# Minibinder design against a VOC domain-containing protein

The target is a VOC domain-containing protein from Actinomycetota.

Target sequence: MGNPIVHFELMVTDPAKAKGFYTKVFDWTIEESSMPGYSMITTGTPPAGGMMAKPEMAPMSALNTYFGVDDVDATLAKAVAAGATTIAPKMEIPGMGYWAMFTDPDGIPIGIFQGQ

Starting binder sequence: MEEYVEELREDLEEAESIGEVAEAVKDFALRMGPYGPYPAGALAYLLEENDPDAEAVARYAEQIVEAVFDRNDLGEDKDEVLEALREAFERQAR

Structure prediction before any mutation:
């Protein structure tokens, strides 16, 4: 029923400081995953998110989003026809679904995710 | 660009767990793509399953590396890096 945000990622300069800030401001749980440098964010109600350090060369911190879609291929095609640029092709996440990423005409990175 | 490929190779050699192999791939993707991450975070979700499928993690990690090389026109080293990645996963699977 629509295309909601289904996942988000915080790209921050200092993950420890950001964890302190967000757990003080919101009722979030932020815990480092088994992959060092990536923390999982539980918000109490979906969507859940992740947190990692931004790349050193990235000019700014960011909040990246992933929208739920019924068909990654169809949505990518619509986005490109409307002026988007693909930045990550369709990839299968085994057991979870498919995702892709494009920049909109303003240069904003937009993720899309098709669940299984 | 070549310095990040070499950093990946070094990180893969030094990794002491499947989680550290996954971290190396995530860091490579972020360094090579300064705007918006690949969903390398999905590696973390695959690793958090009760009985993680090491082959599924490896296949997904290979997709990320391939996409990064293709995006940056770095085809010369791709096969060698993918072999190093497979060897790193095999070493940790024991």
């Amino acid at each position: 029923m629509g295309n909601p945000i289904v996942h988000f990622e915080l790209m921050v300069t200092d993950p420890a400081k950001a964890k302190g800030f967000y757990t003080k401001v919101f009722d979030w749980t932020i815990e480092e995953s088994s992959m060092p440098g990536y923390s999982m964010i539980t918000t109490g109600t979906p969507p859940a998110g992740g947190m990692m350090a931004k790349p050193e060369m990235a000019p700014m911190s960011a909040l990246n989003t992933y929208f739920g879609v019924d068909d990654v291929d169809a949505t990518l095609a619509k986005a490109v026809a409307a002026g988007a640029t693909t930045i990550a092709p369709k990839m299968e996440i085994p057991g979870m679904g498919y995702w892709a990423m494009f920049t909109d005409p303003d240069g904003i990175p937009i993720g899309i995710f098709q669940g299984q | 660009m070549e310095e990040y490929v070499e950093e990946l190779r070094e990180d893969l050699e030094e990794a002491e767990s499947i989680g550290e192999v996954a971290e190396a791939v995530k860091d490579f993707a972020l360094r090579m793509g300064p705007y918006g991450p690949y969903p390398a975070g999905a590696l973390a979700y695959l690793l958090e399953e009760n009985d993680p499928d090491a082959e599924a993690v490896a296949r997904y990690a290979e997709q990320i590396v391939e996409a990064v090389f293709d995006r940056n026109d770095l085809g010369e080293d791709k096969d060698e890096v993918l072999e190093a990645l497979r060897e790193a996963f095999e070493r940790q699977a024991r």

Every structure and outcome here reflects a prediction of the interface, not a laboratory measurement.

## Candidate 1

The binder swaps R9→L, P37→Y and P39→S are predicted to be tolerated, and the starting design remains the current lead. In binder helix 3, Y37 keeps proline's contact with target M11 and also reaches P55, while the small, polar S39 only grazes target W99, against which proline rested. Gain and loss may cancel. Binder position 9 makes no lasting contact with either side chain.

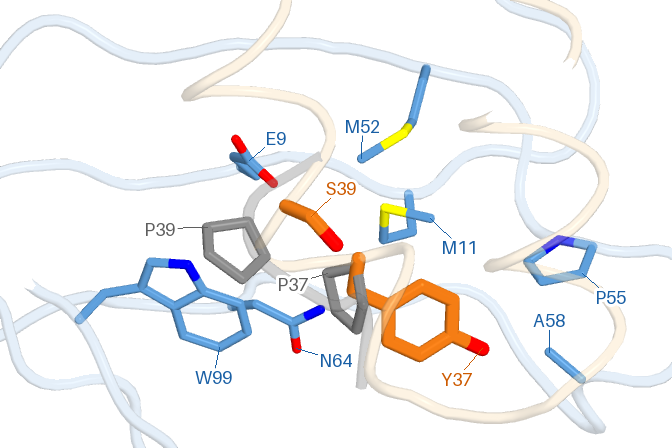
Binder swaps P37→Y and P39→S, with old side chains gray, new ones orange and target residues, including M11, P55 and W99, blue. The close-ups each come from a single predicted structure, whose polar contacts are dashed; the text counts only contacts that most of the models share.

## Candidate 2

With G41→R, A44→V and A56→T, computed binding goes down sharply. No reliable bound structure emerges, so only the old contacts offer clues. Binder G41 and A44 lie by target M35 and Y38, and binder A56 sits against target P94. All three swaps enlarge a small residue, which suggests crowding, though none can be singled out.

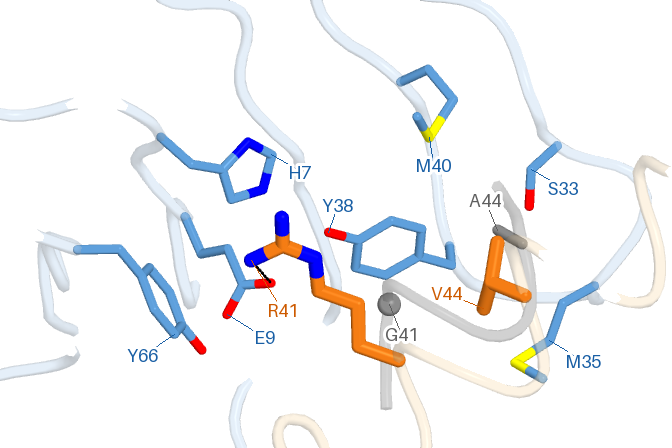
G41→R and A44→V with target E9, M35, Y38 and M40.

## Candidate 3

Together, I18→V, P34→E and P39→F are expected to enhance affinity, and this candidate becomes the current lead. Binder F39 trades proline's contact with target W99 for I87 and A88, a nonpolar patch suited to a phenyl ring. In a binder loop, E34 picks up target A58, while binder V18 stays off the interface. Binder K26 also gains a hydrogen bond to the backbone of target P36, so the benefit may have several sources.

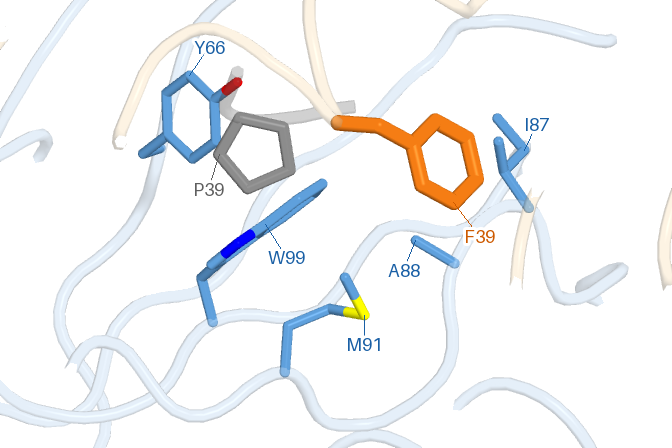
P39→F among target I87, A88, M91 and W99.

## Candidate 4

The combination A22→F, E34→I and A56→M ranks far worse than the current lead. The binder can no longer be placed with confidence. Beforehand, its A22 skims target M35, its E34 meets target A58 and its A56 meets target P94. Bulky replacements for the alanines may not fit, although the loop swap could also contribute.

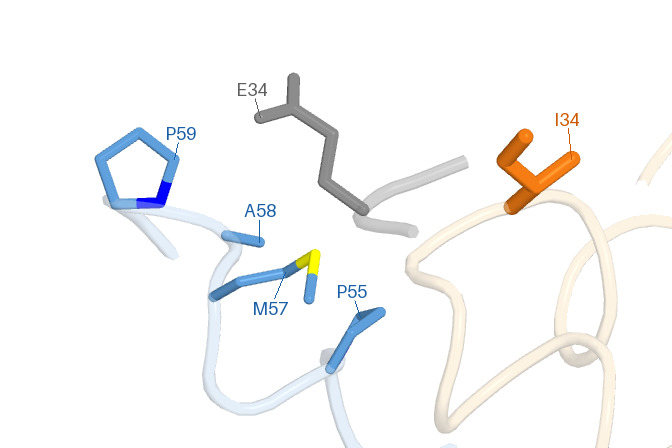
E34→I, laid onto the earlier design's pose, near target P55, M57, A58 and P59.

## Candidate 5

G19→P, Y35→A, A42→P and A67→V are predicted to improve binding, and all four carry forward. Binder P42 keeps target I93 and adds W99, while V67 in binder helix 4 keeps target M91 and adds P89. Both put a little more hydrocarbon against a hydrophobic surface, a plausible source of the gain. Binder A35 retains target I87 but gives up P109, and binder P19 just brushes target S34.

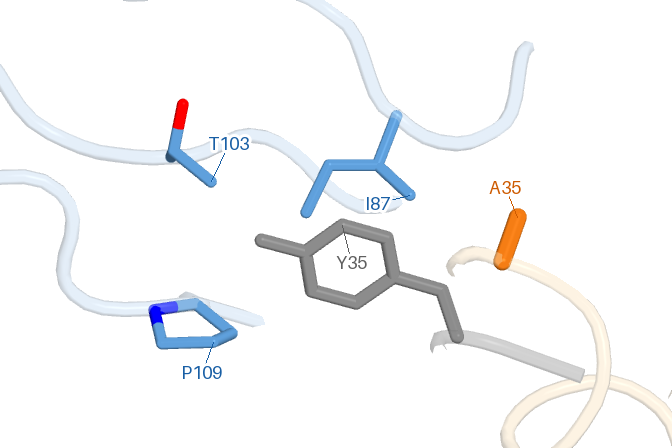
Y35→A beside target I87, T103 and P109.

## Candidate 6

Introducing L46→W, L47→F and A56→R is predicted to be very damaging. Binder W46 extends from target I93 to P94, where binder R56 also sits, and binder F47 holds target M35 but releases S34. Binder Y45 and Y60 lose target M96 and E92, respectively. Two large side chains converging on one proline may push their neighbours out of place.

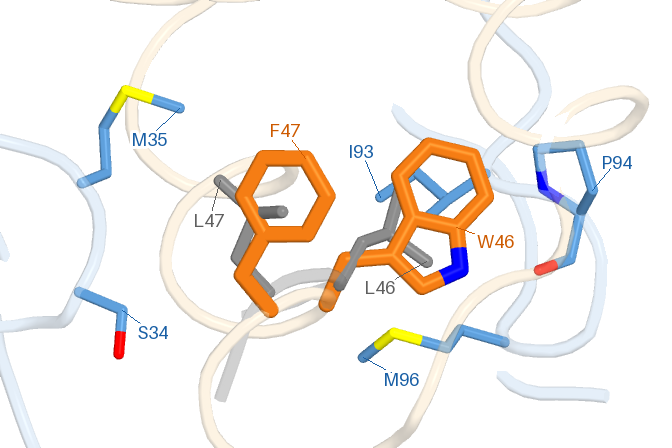
L46→W and L47→F with target S34, M35, I93 and P94.

## Candidate 7

Computed binding drops steeply with A22→E and E23→D in helix 2. Contacts change little and do not explain a loss this large: binder E22 still grazes target M35, binder D23 still meets target P36, and only binder L47's contact with target S34 disappears. One possibility is that a carboxylate is poorly accommodated beside the nonpolar methionine.

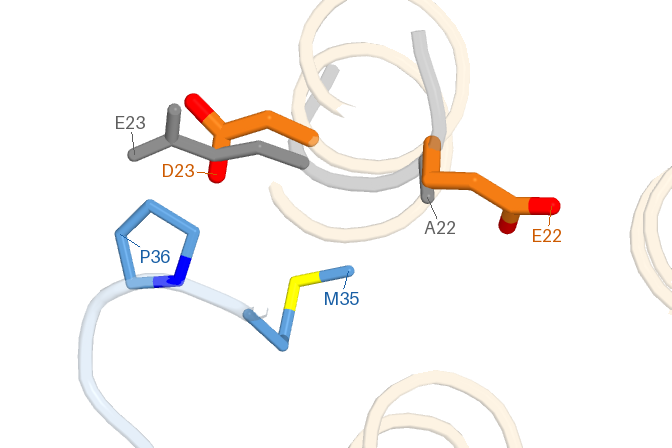
A22→E and E23→D next to target M35 and P36.

## Candidate 8

A22→G, Y60→F and R71→W are expected to reduce affinity greatly. Binder F60 still lies along target M91, E92 and I93, but without a hydroxyl it cannot hydrogen-bond to target W99. Binder W71 loses arginine's bond to the backbone of target I87, and binder G22 loses touch with target M35. The missing bonds may matter, as may glycine's tendency to loosen a helix.

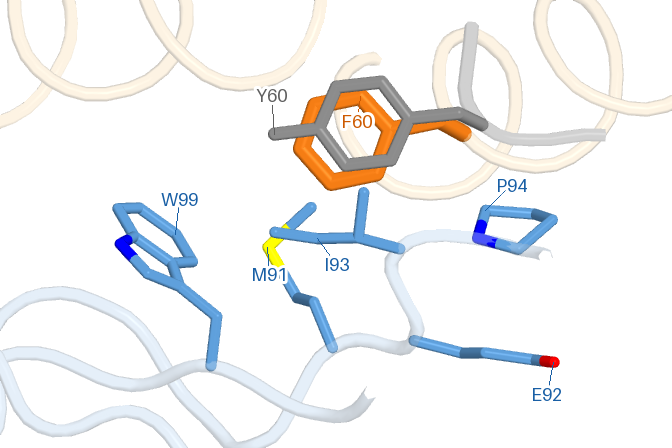
Y60→F with target M91, E92, I93 and W99.

## Candidate 9

The pair L47→P and R71→M ranks worse. Binder P47 gives up leucine's contacts with target S34 and M35, and binder M71 keeps only a faint contact with target I87, without the hydrogen bond. Proline late in binder helix 3 may distort it, which would fit the contacts also lost by its A35, A40 and E48.

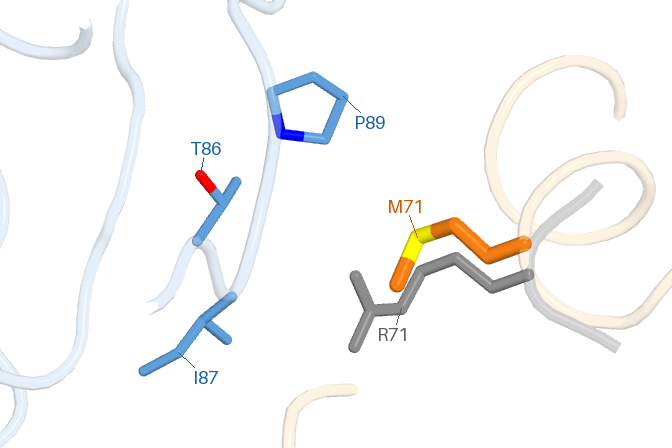
R71→M near target T86, I87 and P89.

## Candidate 10

Computed binding holds about level with E23→K, L30→E and Y45→A, so the current lead stays. Binder K23 meets target P36 despite the reversed charge, while binder E30 has a looser hold on target M52 than leucine had. Binder A45 keeps target M96 but loses H7 and M40. The contacts do not explain why removing so large a ring has so little net effect.

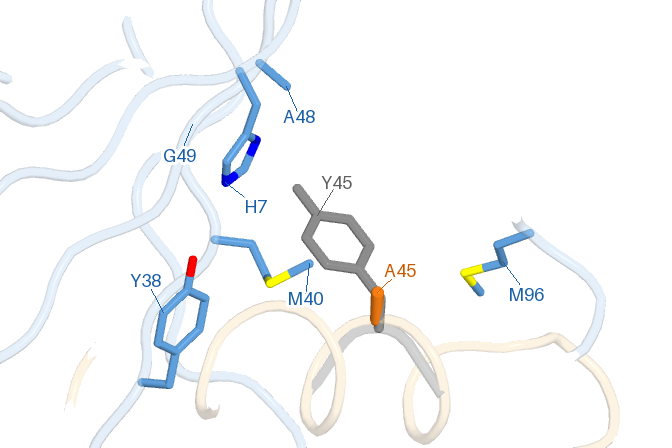
Y45→A among target H7, Y38, M40 and M96.

## Candidate 11

E23→Q, Q63→R and R71→Y rank about the same as the current lead and are not kept. Binder Q23 still rests on target P36. At binder position 63, arginine moves the hydrogen bond from the backbone of target E92 to that of K90, and binder Y71 exchanges target I87 for P89. These look like even trades, with new contacts replacing old ones.

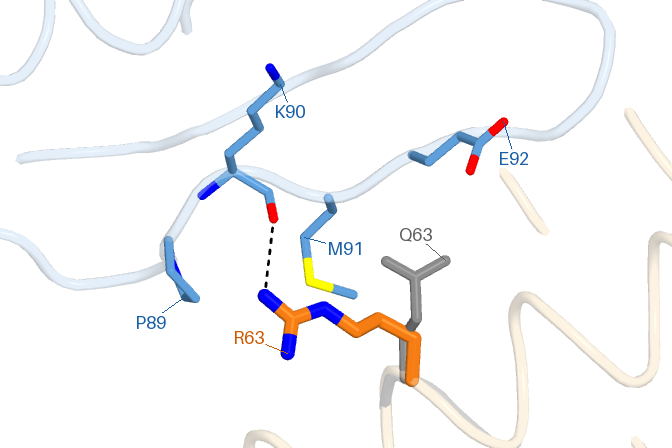
Q63→R alongside target P89, K90, M91 and E92.

## Candidate 12

P19→F, A22→K and A35→L are predicted to impair binding severely. None of the larger side chains gains a contact: binder F19 only skims target S34, binder K22 leaves target M35, and binder L35 engages target I87 less than alanine did. Binder Y38 also loses target M11, suggesting that helix 3 is seated differently.

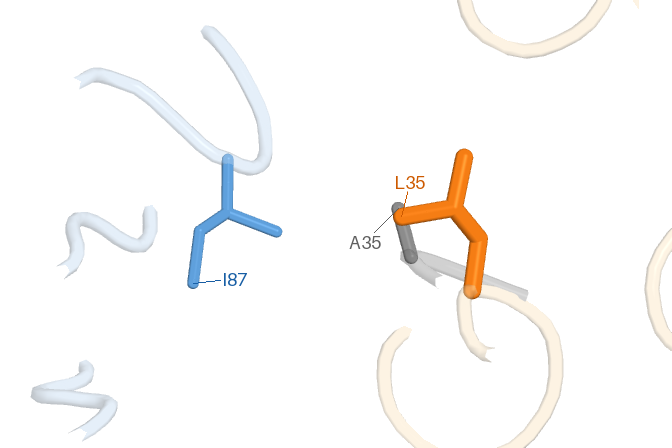
A35→L beside target I87.

## Candidate 13

The candidate carrying A35→Q, A44→L and R59→Q ranks far worse. Binder L44 keeps target Y38 and reaches S33 and M40, but loses M35. Binder Q59 replaces a salt bridge to target E92 with a hydrogen bond, and binder Q35 scarcely reaches target I87. As in candidate 2, bulk at binder position 44 may hold the helix off the target, though the lost charge pair is another possible cause.

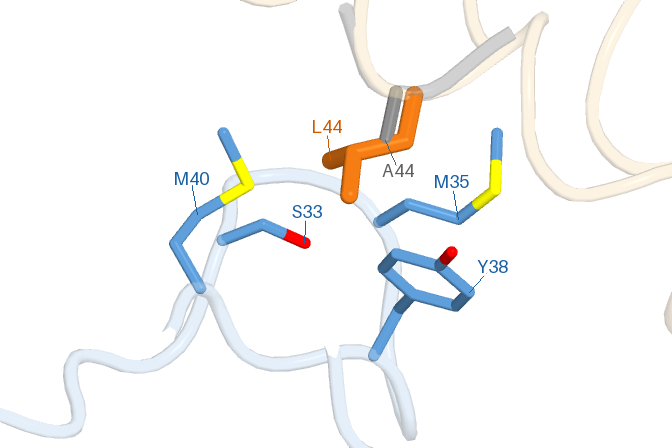
A44→L with target S33, M35, Y38 and M40.

## Candidate 14

Y45→F, Y60→T and R71→F send computed binding far down. Binder F45 preserves the contacts with target H7, M40 and M96, and binder F71 lies on target I87 and P89 without arginine's hydrogen bond. The short T60 forfeits most of the binder tyrosine's packing along target M91 to I93, plus its bond to W99, making it the likeliest cause.

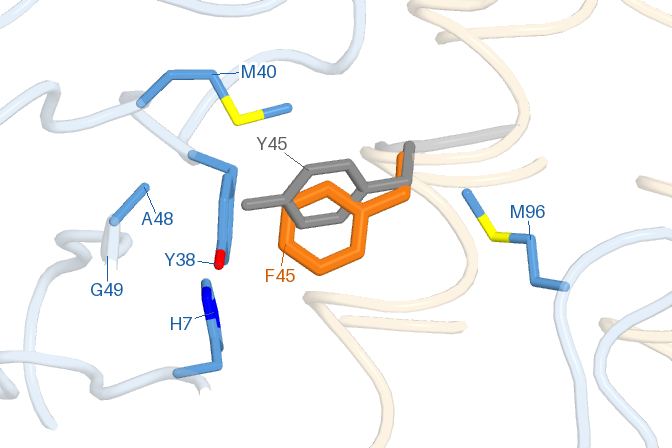
Y45→F surrounded by target H7, Y38, M40 and M96.

## Candidate 15

A35→N with L47→Y is expected to reduce affinity substantially. The polar N35 of the binder makes only glancing contact with target I87, and binder Y47 keeps target S34 but loses M35. Binder Q63 also parts from target M91. Weaker hydrophobic packing at both ends of helix 3 could account for the result.

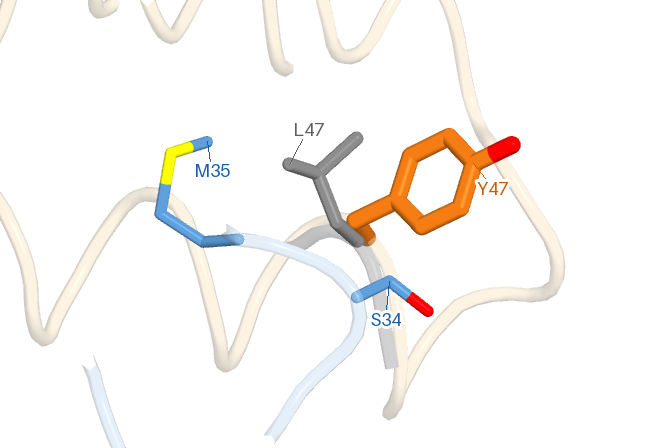
L47→Y next to target S34 and M35.

## Candidate 16

K26→V, N50→P and A54→L are predicted to be advantageous, making this the current lead. Binder V26 stays on target M35, a good chemical match, but gives up lysine's bond to the backbone of P36. Binder P50, in a loop, and L54, in helix 4, make no lasting target contact, so any effect is probably through the fold. Elsewhere, binder Y45 gains a hydrogen bond to target H7, and binder A22 and L46 settle against target M35 and M96, respectively.

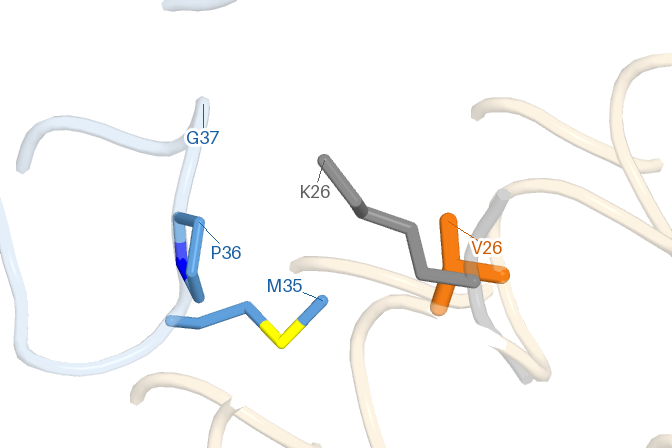
K26→V beside target M35, P36 and G37.

## Candidate 17

Computed binding goes up with L30→M and R71→E, and both are kept. Binder M30 lightly touches target M52, whereas L30 in the preceding lead has no stable contact. Binder E71 loses arginine's bond to the backbone of target T86 and only brushes I87 and P89, while binder A35 adds target A88. These modest changes do not clearly explain the gain.

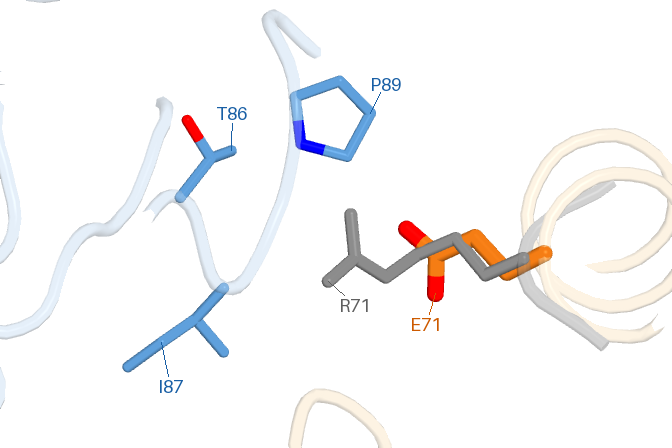
R71→E near target T86, I87 and P89.

## Candidate 18

A22→V, E34→L, L43→V and E48→T are predicted to impair binding. Binder E48 hydrogen-bonds to both the backbone and side chain of target S34; the shorter threonine keeps only the backbone bond and loses target S33. Binder V43 retains target M35, but binder V22 and L34 loosen from target M35 and I87, respectively. Several small losses may add up.

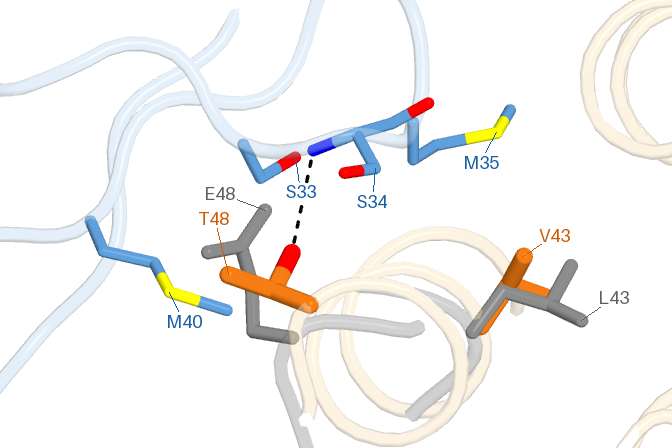
E48→T and L43→V with target S33, S34, M35 and M40.

## Candidate 19

With Y38→M and E48→K, the design ranks worse. Binder M38 meets the same target residues as the tyrosine: M11, W99 and M101. Binder K48 keeps target M40 but loses S33 and both bonds to S34, and binder Y45 loses its bond to target H7. Lysine's side chain cannot accept hydrogen bonds as glutamate's does, which may explain the decline.

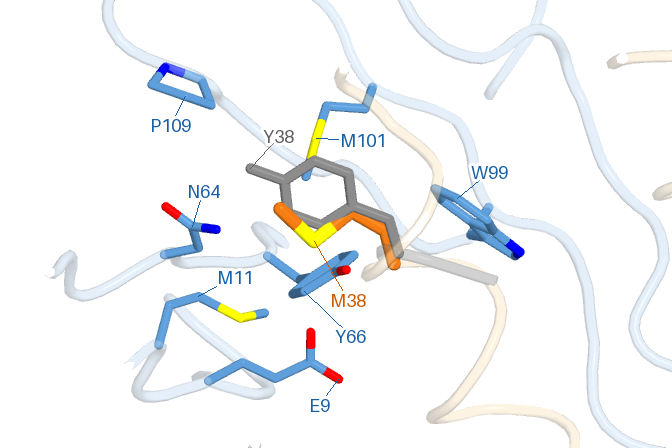
Binder Y38→M among target M11, Y66, W99 and M101.

## The best design

Candidate 17 is the overall best and ranks far better than the start. It carries I18→V, G19→P, K26→V, L30→M, P34→E, Y35→A, P39→F, A42→P, N50→P, A54→L, A67→V and R71→E.

Final binder sequence: MEEYVEELREDLEEAESVPEVAEAVVDFAMRMGEAGPYFAGPLAYLLEEPDPDLEAVARYAEQIVEVVFDENDLGEDKDEVLEALREAFERQAR

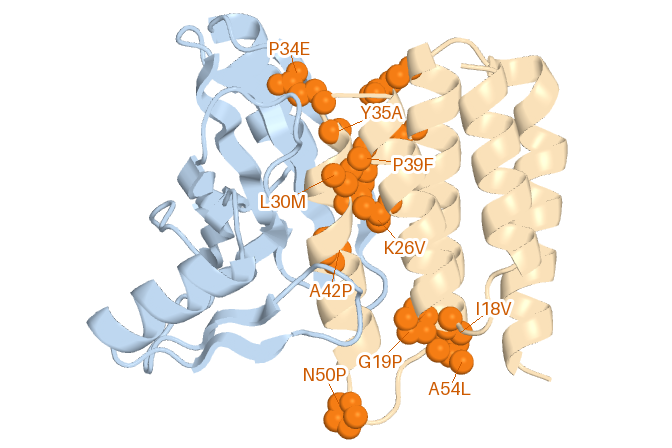
The final complex, with the target pale blue, the binder pale orange and side chains that differ from the start shown as orange spheres.

## What this target wants

The predictions favor a largely hydrophobic interface carried by binder helices 3 and 4, with support from helix 2. Because swaps come in groups, preferences at single positions are inferences.

Binder Y38, F39, P42, L46 and V67 supply nonpolar surface for the target region around M91, I93, M96 and W99, while binder V26, L43 and L47 surround target M35. Two polar anchors appear worth keeping: binder Y60, whose ring packs along target M91 to P94 while its hydroxyl bonds to W99, and binder E48, which bonds to target S34.

The predictions also favor alanine at binder positions 22, 35, 44 and 56, and leucine at 47. Every candidate that replaces one of these ranks worse, so bulky or polar substitutes are best avoided, as are glycine at 22 and proline at 47. Binder positions 23, 45, 63 and 71 appear more permissive, each accepting a quite different side chain in a candidate with no predicted loss of binding.